Scientist: The target is a Planctomycetota protein containing a type II secretion system GspE N-terminal domain: MTMRLGDVLVRQGVITADQRDVIVAEQAVSHRPFGWLAERMFGVSPLVVESAWAEQYRTLTRVIDPRKELIDPVAISRISRRQAWQFGVLPIRHDGDELMVATTQDNIGRALRFLNWSVSDRCFIVLAGERELEEVMVARYGDFTAVAEVMGRRAS

The starting minibinder is: QEKEKLAKLAQKLFTLYLFYEDAREDSEYGGYYGDEESEEEEKYYFEEFQKLYEENKETIEEVFGF

Predicted complex (target, then binder):
């Protein structure tokens, strides 16, 4: 069951049901995106709109445990270790002409911006828990010690 | 399958909206070298969003409420 964007915002207490209905009515006239109208009409922040979209997307996409996925080394090679850790993304495998990429719900916007500019593949975002994602990233790109060694050289 | 198609559509819309919002913020703050490039980007992403929206209007309005 997919919750509509305005319903997510009402459930989160960001707007009231009456405000949602006003936005829907205005959208029918102005043809502007719901999030844009929520920002302009009721002062909803862009980050709150992005978070609501992410919650909606969670109900539509696959939620996976990357520890149980068949991960293709070719997909892993599409980005560097630094990029994977910096942007919180884990390429899993190609599915047809699309690259399946795992990230966390709170990181979808950051991941989409990075992938759109840095990876030529068409990407499809799936979601994973932070702990499970980090575990597999250590296994595939380098463990905590390897990451800490790079960053530790700057600190020491 | 239908749920996966919805997810891909939602991701495309979300991506266009994010870039539209990024361009809009740059335009409203008077991008560093002026507003013309930011306004062109804002217009581009808004128009691409609208095109995708109209092509899928029934699905978007019934499922996403975007």
């Amino acid at each position: 069951m997919t919750m509509r964007l305005g319903d997510v915002l009402v459930r989160q207490g960001v707007i009231t049901a009456d405000q949602r209905d006003v936005i829907v009515a205005e959208q029918a006239v102005s043809h502007r995106p719901f999030g844009w109208l929520a920002e302009r009409m009721f002062g909803v922040s862009p980050l709150v709109v992005e978070s609501a979209w992410a919650e909606q997307y969670r109900t539509l996409t696959r939620v996976i445990d990357p520890r149980k996925e068949l991960i293709d080394p070719v997909a892993i090679s599409r980005i560097s270790r630094r990029q994977a850790w910096q942007f919180g993304v884990l390429p899993i495998r190609h599915d047809g002409d699309e690259l399946m990429v795992a990230t966390t719900q709170d990181n979808i916007g950051r991941a989409l911006r990075f992938l759109n500019w840095s990876v030529s593949d068409r990407c499809f975002i799936v979601l994973a828990g932070e702990r499970e994602l980090e575990e597999v990233m250590v296994a595939r790109y380098g463990d905590f010690t390897a990451v800490a060694e790079v960053m530790g050289r700057r600190a020491s | 399958q239908e749920k996966e198609k919805l997810a891909k559509l939602a991701q495309k819309l979300f991506t266009l909206y994010l870039f539209y919002e990024d361009a809009r913020e740059d335009s409203e703050y008077g991008g560093y070298y002026g507003d013309e490039e930011s306004e062109e980007e804002e217009k581009y992403y808004f128009e691409e969003f609208q095109k995708l929206y109209e092509e899928n209007k029934e699905t978007i309005e019934e499922v996403f409420g975007f």

Where do they meet?

Colleague: The binder's first helix lies across target helices bearing W36, W53, Y57 and L112, and reaches the strand at C123 to I125. Its second helix and tail sit near the target's P33 and L5. All structures and outcomes here come from computation, with no experimental measurement.

Scientist: What does the binder mutation F66W do?

Colleague: It ranks about level with the start. Tryptophan keeps the contacts with target L5, W53 and Q27 and adds P33, but loses a backbone hydrogen bond to F34.

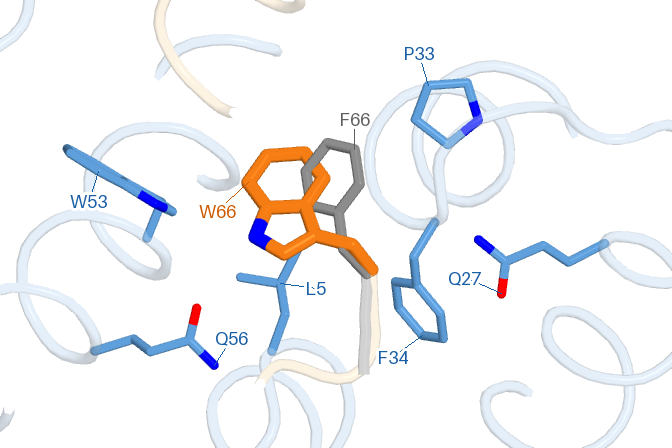
F66W near target L5, P33 and W53, with the old side chain gray, the new one orange and target residues blue. The close-ups each come from a single predicted structure, whose polar contacts are dashed; the description keeps to bonds found in a majority of the models.

Scientist: And Y45E?

Colleague: That ranks lower. Tyrosine only grazes target W117, and glutamate makes no lasting contact. So small a loss hardly explains the drop.

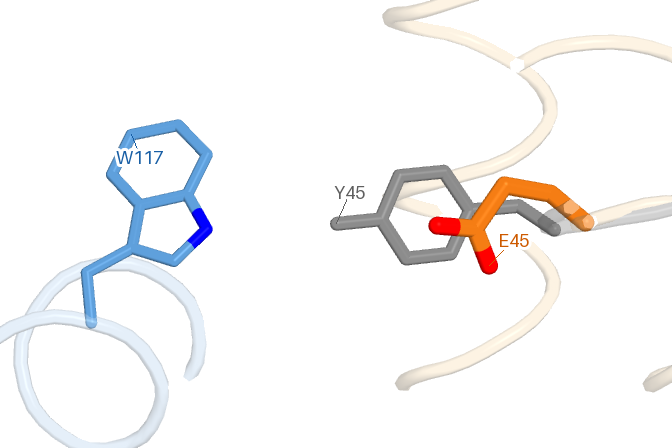
Y45E beside target W117.

Scientist: What about K8L/F19H?

Colleague: The pair ranks lower. Leucine still touches target F124 but gives up lysine's salt bridge to E98. Histidine stays against target W117 and hydrogen-bonds to N116, but loses R113. Either mutation could be responsible.

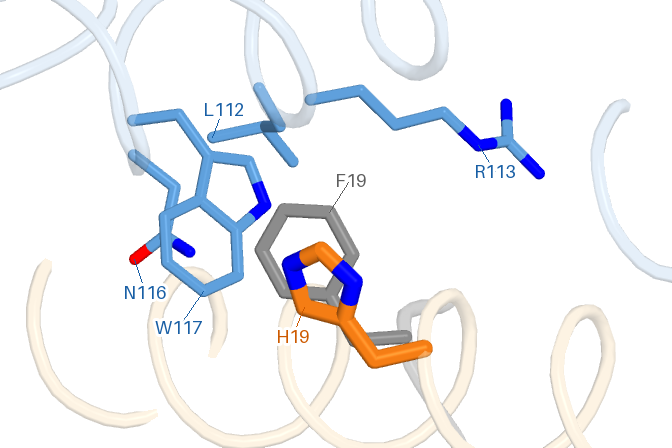
F19H with target R113, N116 and W117.

Scientist: How does V63A fare?

Colleague: Its rank hardly moves. Contact with target T2 fades, and the binder's F64 loses its backbone hydrogen bonds to L5 and Q56, which suggests these are dispensable.

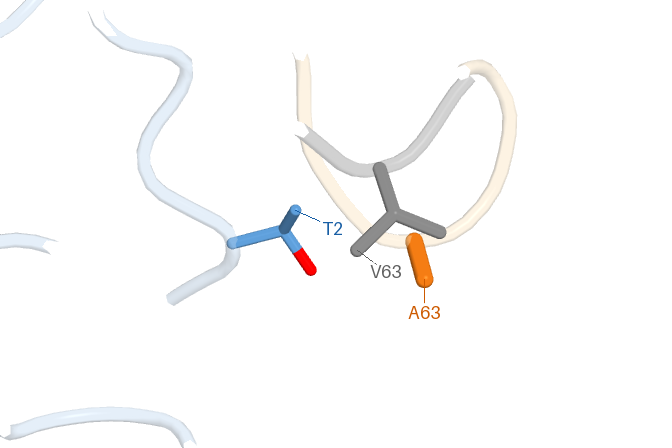
V63A next to target T2.

Scientist: And F14D?

Colleague: It ranks lower. Phenylalanine lies against target E50, W53 and L112, while aspartate reaches only W53. Putting a short, charged group on a largely nonpolar patch, near the acidic E50, is probably costly.

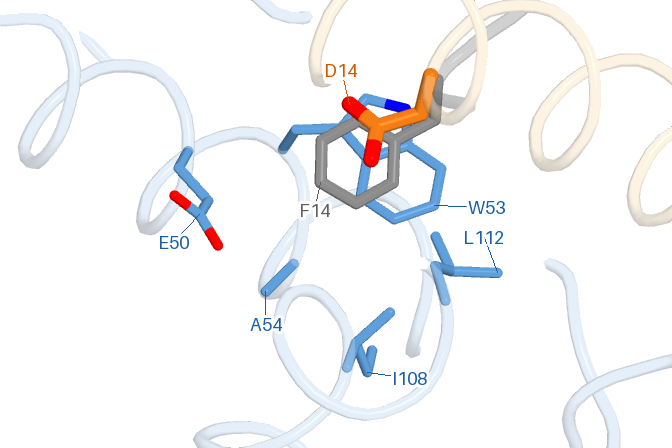
F14D among target E50, W53 and L112.

Scientist: What happens with E61D?

Colleague: The ranking is much the same. Both acids merely brush target R4, so shortening the side chain forfeits little.

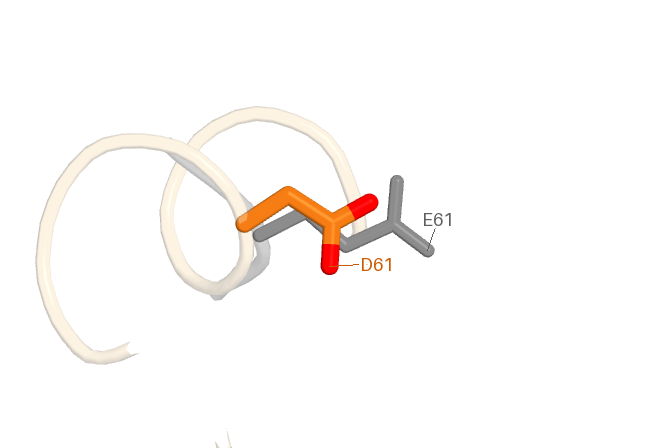
E61D, with no target residue close enough to draw.

Scientist: And K3V?

Colleague: It roughly ties. Valine loses lysine's hydrogen bond to the target's T59 backbone and most of its contact with L60. Elsewhere, the backbone of binder E62 gains a bond to target R4.

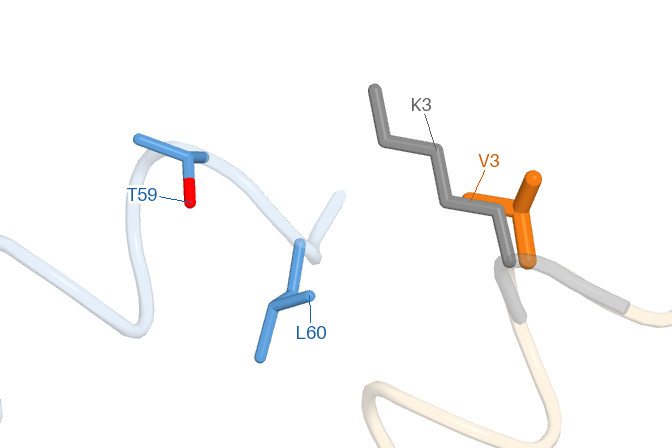
K3V beside target T59 and L60.

Scientist: What about K3Q at the same position?

Colleague: Again the rank holds. Glutamine keeps both the bond to target T59 and the contact with L60. Taken with valine, it suggests that neither the charge nor that bond matters much.

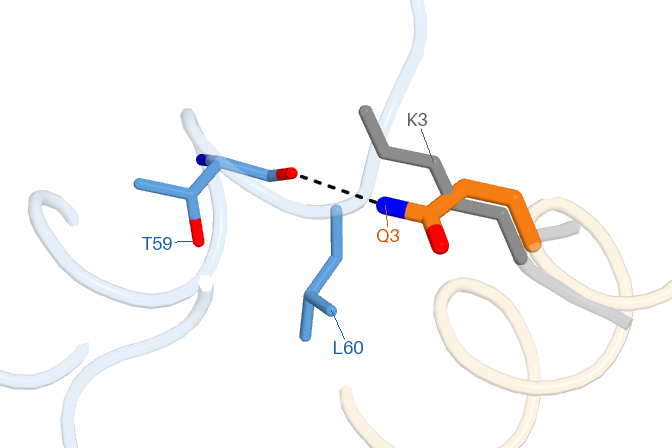
K3Q beside target T59 and L60.

Scientist: How does Y17W/F49K do?

Colleague: It ranks far lower. Tryptophan touches more of the target, including P33, V49 and W53, but loses tyrosine's hydrogen bonds to E39 and the W36 backbone. Lysine still meets target P33, though without an aromatic face, and the binder's tail loosens from L5. The lost bonds may matter, but the mutations cannot be separated.

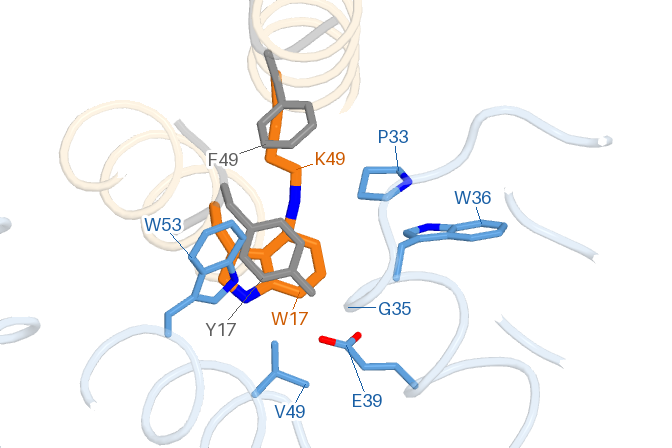
Y17W/F49K with target P33, W36, E39 and W53.

Scientist: And Q11N?

Colleague: This variant ranks far lower. Asparagine still hydrogen-bonds to target Y57 and the backbone of C123 and I125, but trades packing against L112 and I125 for F124. Binder residues K3, E4 and A7 also lose contacts. The shorter amide probably reaches the strand only by shifting the helix.

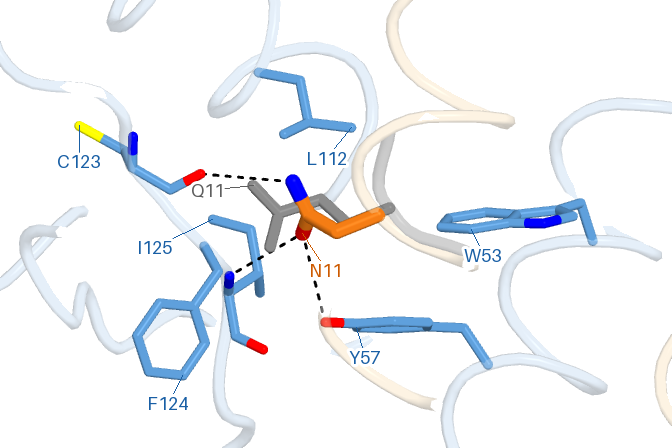
Q11N among target Y57, L112, C123 and I125.

Scientist: What does D22E/F64N do?

Colleague: It ranks about even. Glutamate preserves the salt bridge to target R113. Asparagine leaves target L5, Q56 and L60 for R4, while binder L6 takes up contact with L60, perhaps compensating.

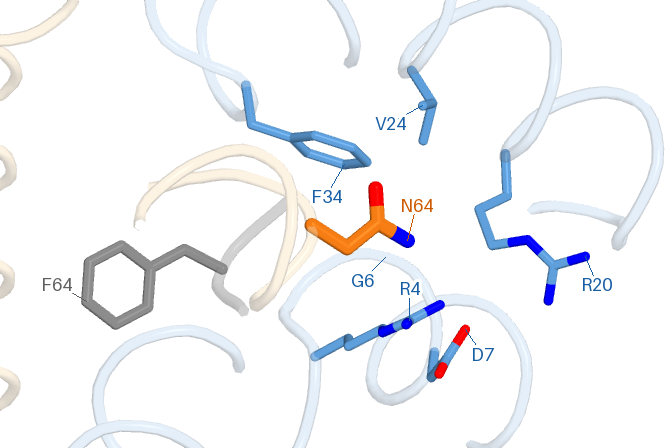
F64N near target R4, with the old binder laid onto the new pose.

Scientist: And R24S/F66I?

Colleague: There is no clear change in rank. Serine trades the salt bridge with target E39 for hydrogen bonds to W36 and R40. Isoleucine lets go of target L5 and W53 and only skims Q27 and F34. Gains and losses may cancel.

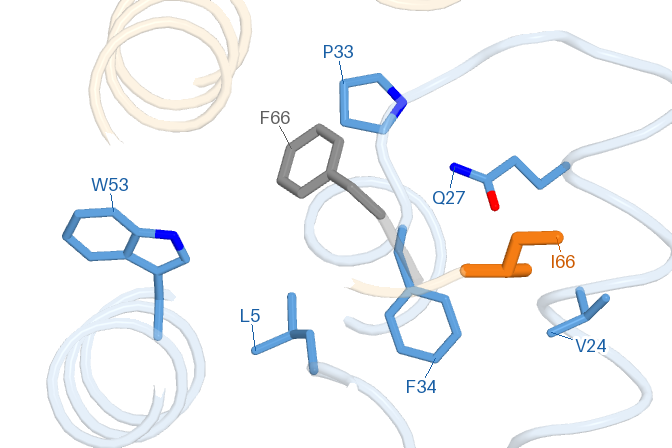
F66I with target L5, Q27, F34 and W53.

Scientist: How about F14M?

Colleague: It keeps pace with the incumbent. Methionine holds target W53 and L112, and exchanges E50 for Y57 and I108. Set beside aspartate, this suggests the position needs nonpolar bulk, though not necessarily a ring.

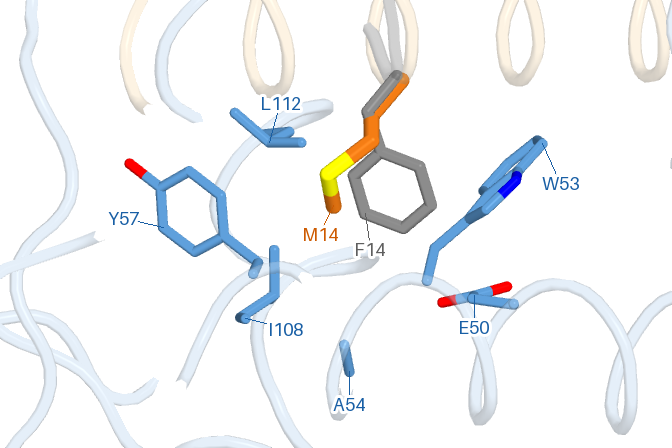
F14M among target W53, Y57, I108 and L112.

Scientist: And F19V/F64R?

Colleague: That ranks about the same, so the start remains the incumbent. Valine retains only target W117, though binder T15 and D22 now lean on N116 and R113. Arginine abandons its position's old contacts for target V24 and the like-charged R4. Neither phenylalanine seems essential.

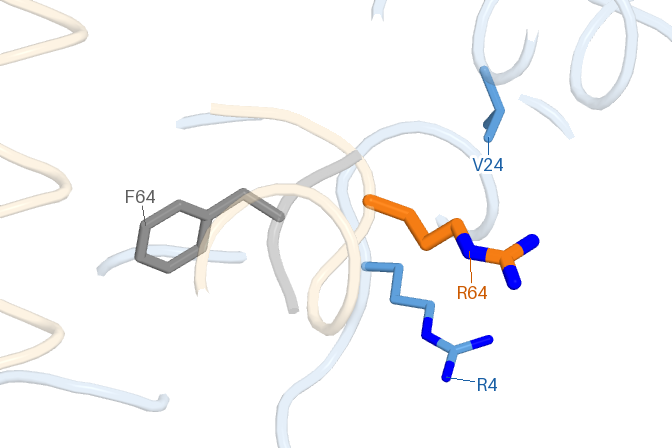
F64R near target R4 and V24, with the old binder laid onto the new pose.

Scientist: What does A10H do?

Colleague: It ranks higher and becomes the incumbent. Alanine scarcely reaches target W53, Y57 and L60, whereas histidine nestles against them and hydrogen-bonds to Q56. Binder L13 and Y17 also gain contact with W53, and F14 with A54. The ring probably fills spare room while giving the target's glutamine a polar partner.

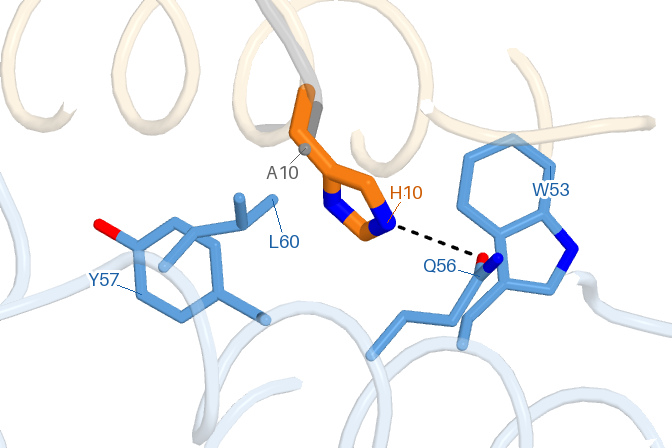
A10H among target W53, Q56, Y57 and L60.

Scientist: And Y53R/F66V on top of that?

Colleague: It ranks higher than A10H alone and takes over as incumbent. Binder Y53 has no persistent target contact, but arginine hydrogen-bonds to the backbone of H31. Valine keeps the packing against target L5 and W53, and its backbone bonds to Q27, a link missing in the A10H design. Neither mutation appears alone, so the credit stays with the pair.

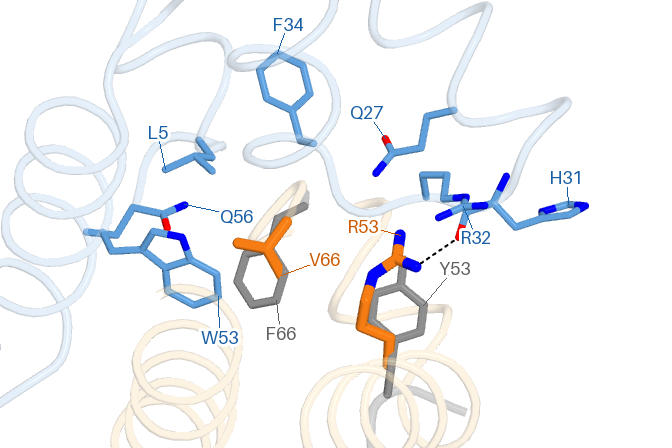
Y53R/F66V with target L5, Q27, H31 and W53.

Scientist: What about adding F64L?

Colleague: The rank is essentially unchanged, so it is not carried forward. Leucine keeps the backbone bonds to target L5 and Q56 but loses contact with L60, consistent with the tolerance already seen here.

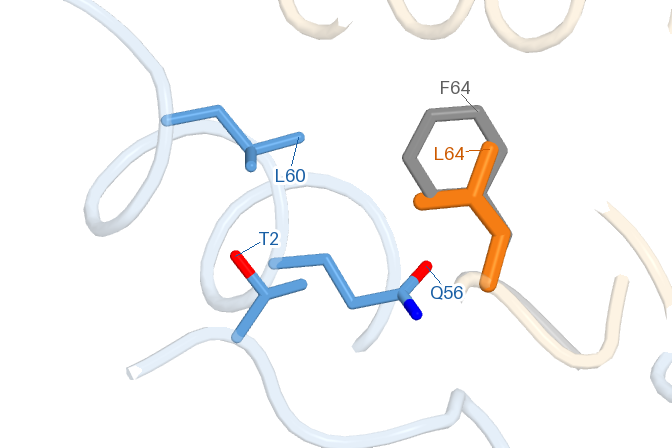
F64L near target T2, Q56 and L60.

Scientist: Which design is best overall?

Colleague: A10H/Y53R/F66V, which ranks far higher than the start and has a confidently predicted interface: QEKEKLAKLHQKLFTLYLFYEDAREDSEYGGYYGDEESEEEEKYYFEEFQKLREENKETIEEVFGV

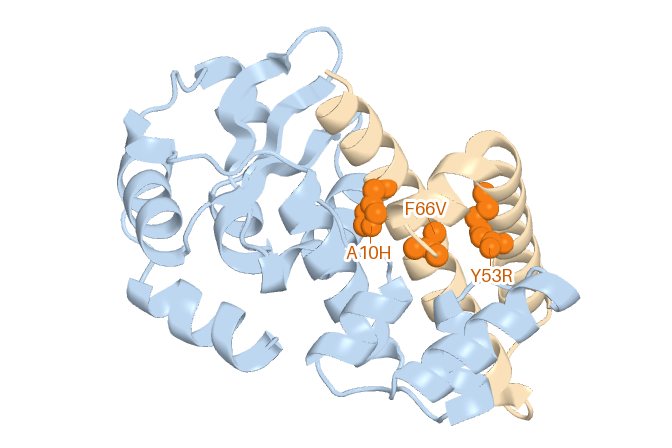
The final complex, with the target pale blue, the binder pale orange and side chains that differ from the start as orange spheres.

Scientist: So what does this target want from a binder?

Colleague: The predictions favor a first helix fitted closely around target W53, Y57 and L112. That means histidine at binder position 10, filling space and bonding to Q56, glutamine at 11, long enough to reach the target's strand, and a large nonpolar residue at 14. They also favor R53 together with V66, bonding to target H31 and Q27.

Keeping binder K8, Y17, F19 and F49 is prudent, though the evidence comes from paired mutations, and one pair tolerates valine at 19. Positions 3, 61, 63 and 64 look permissive. The predictions argue against shortening Q11, placing an acid at 14 or 45, and the combinations K8L/F19H and Y17W/F49K.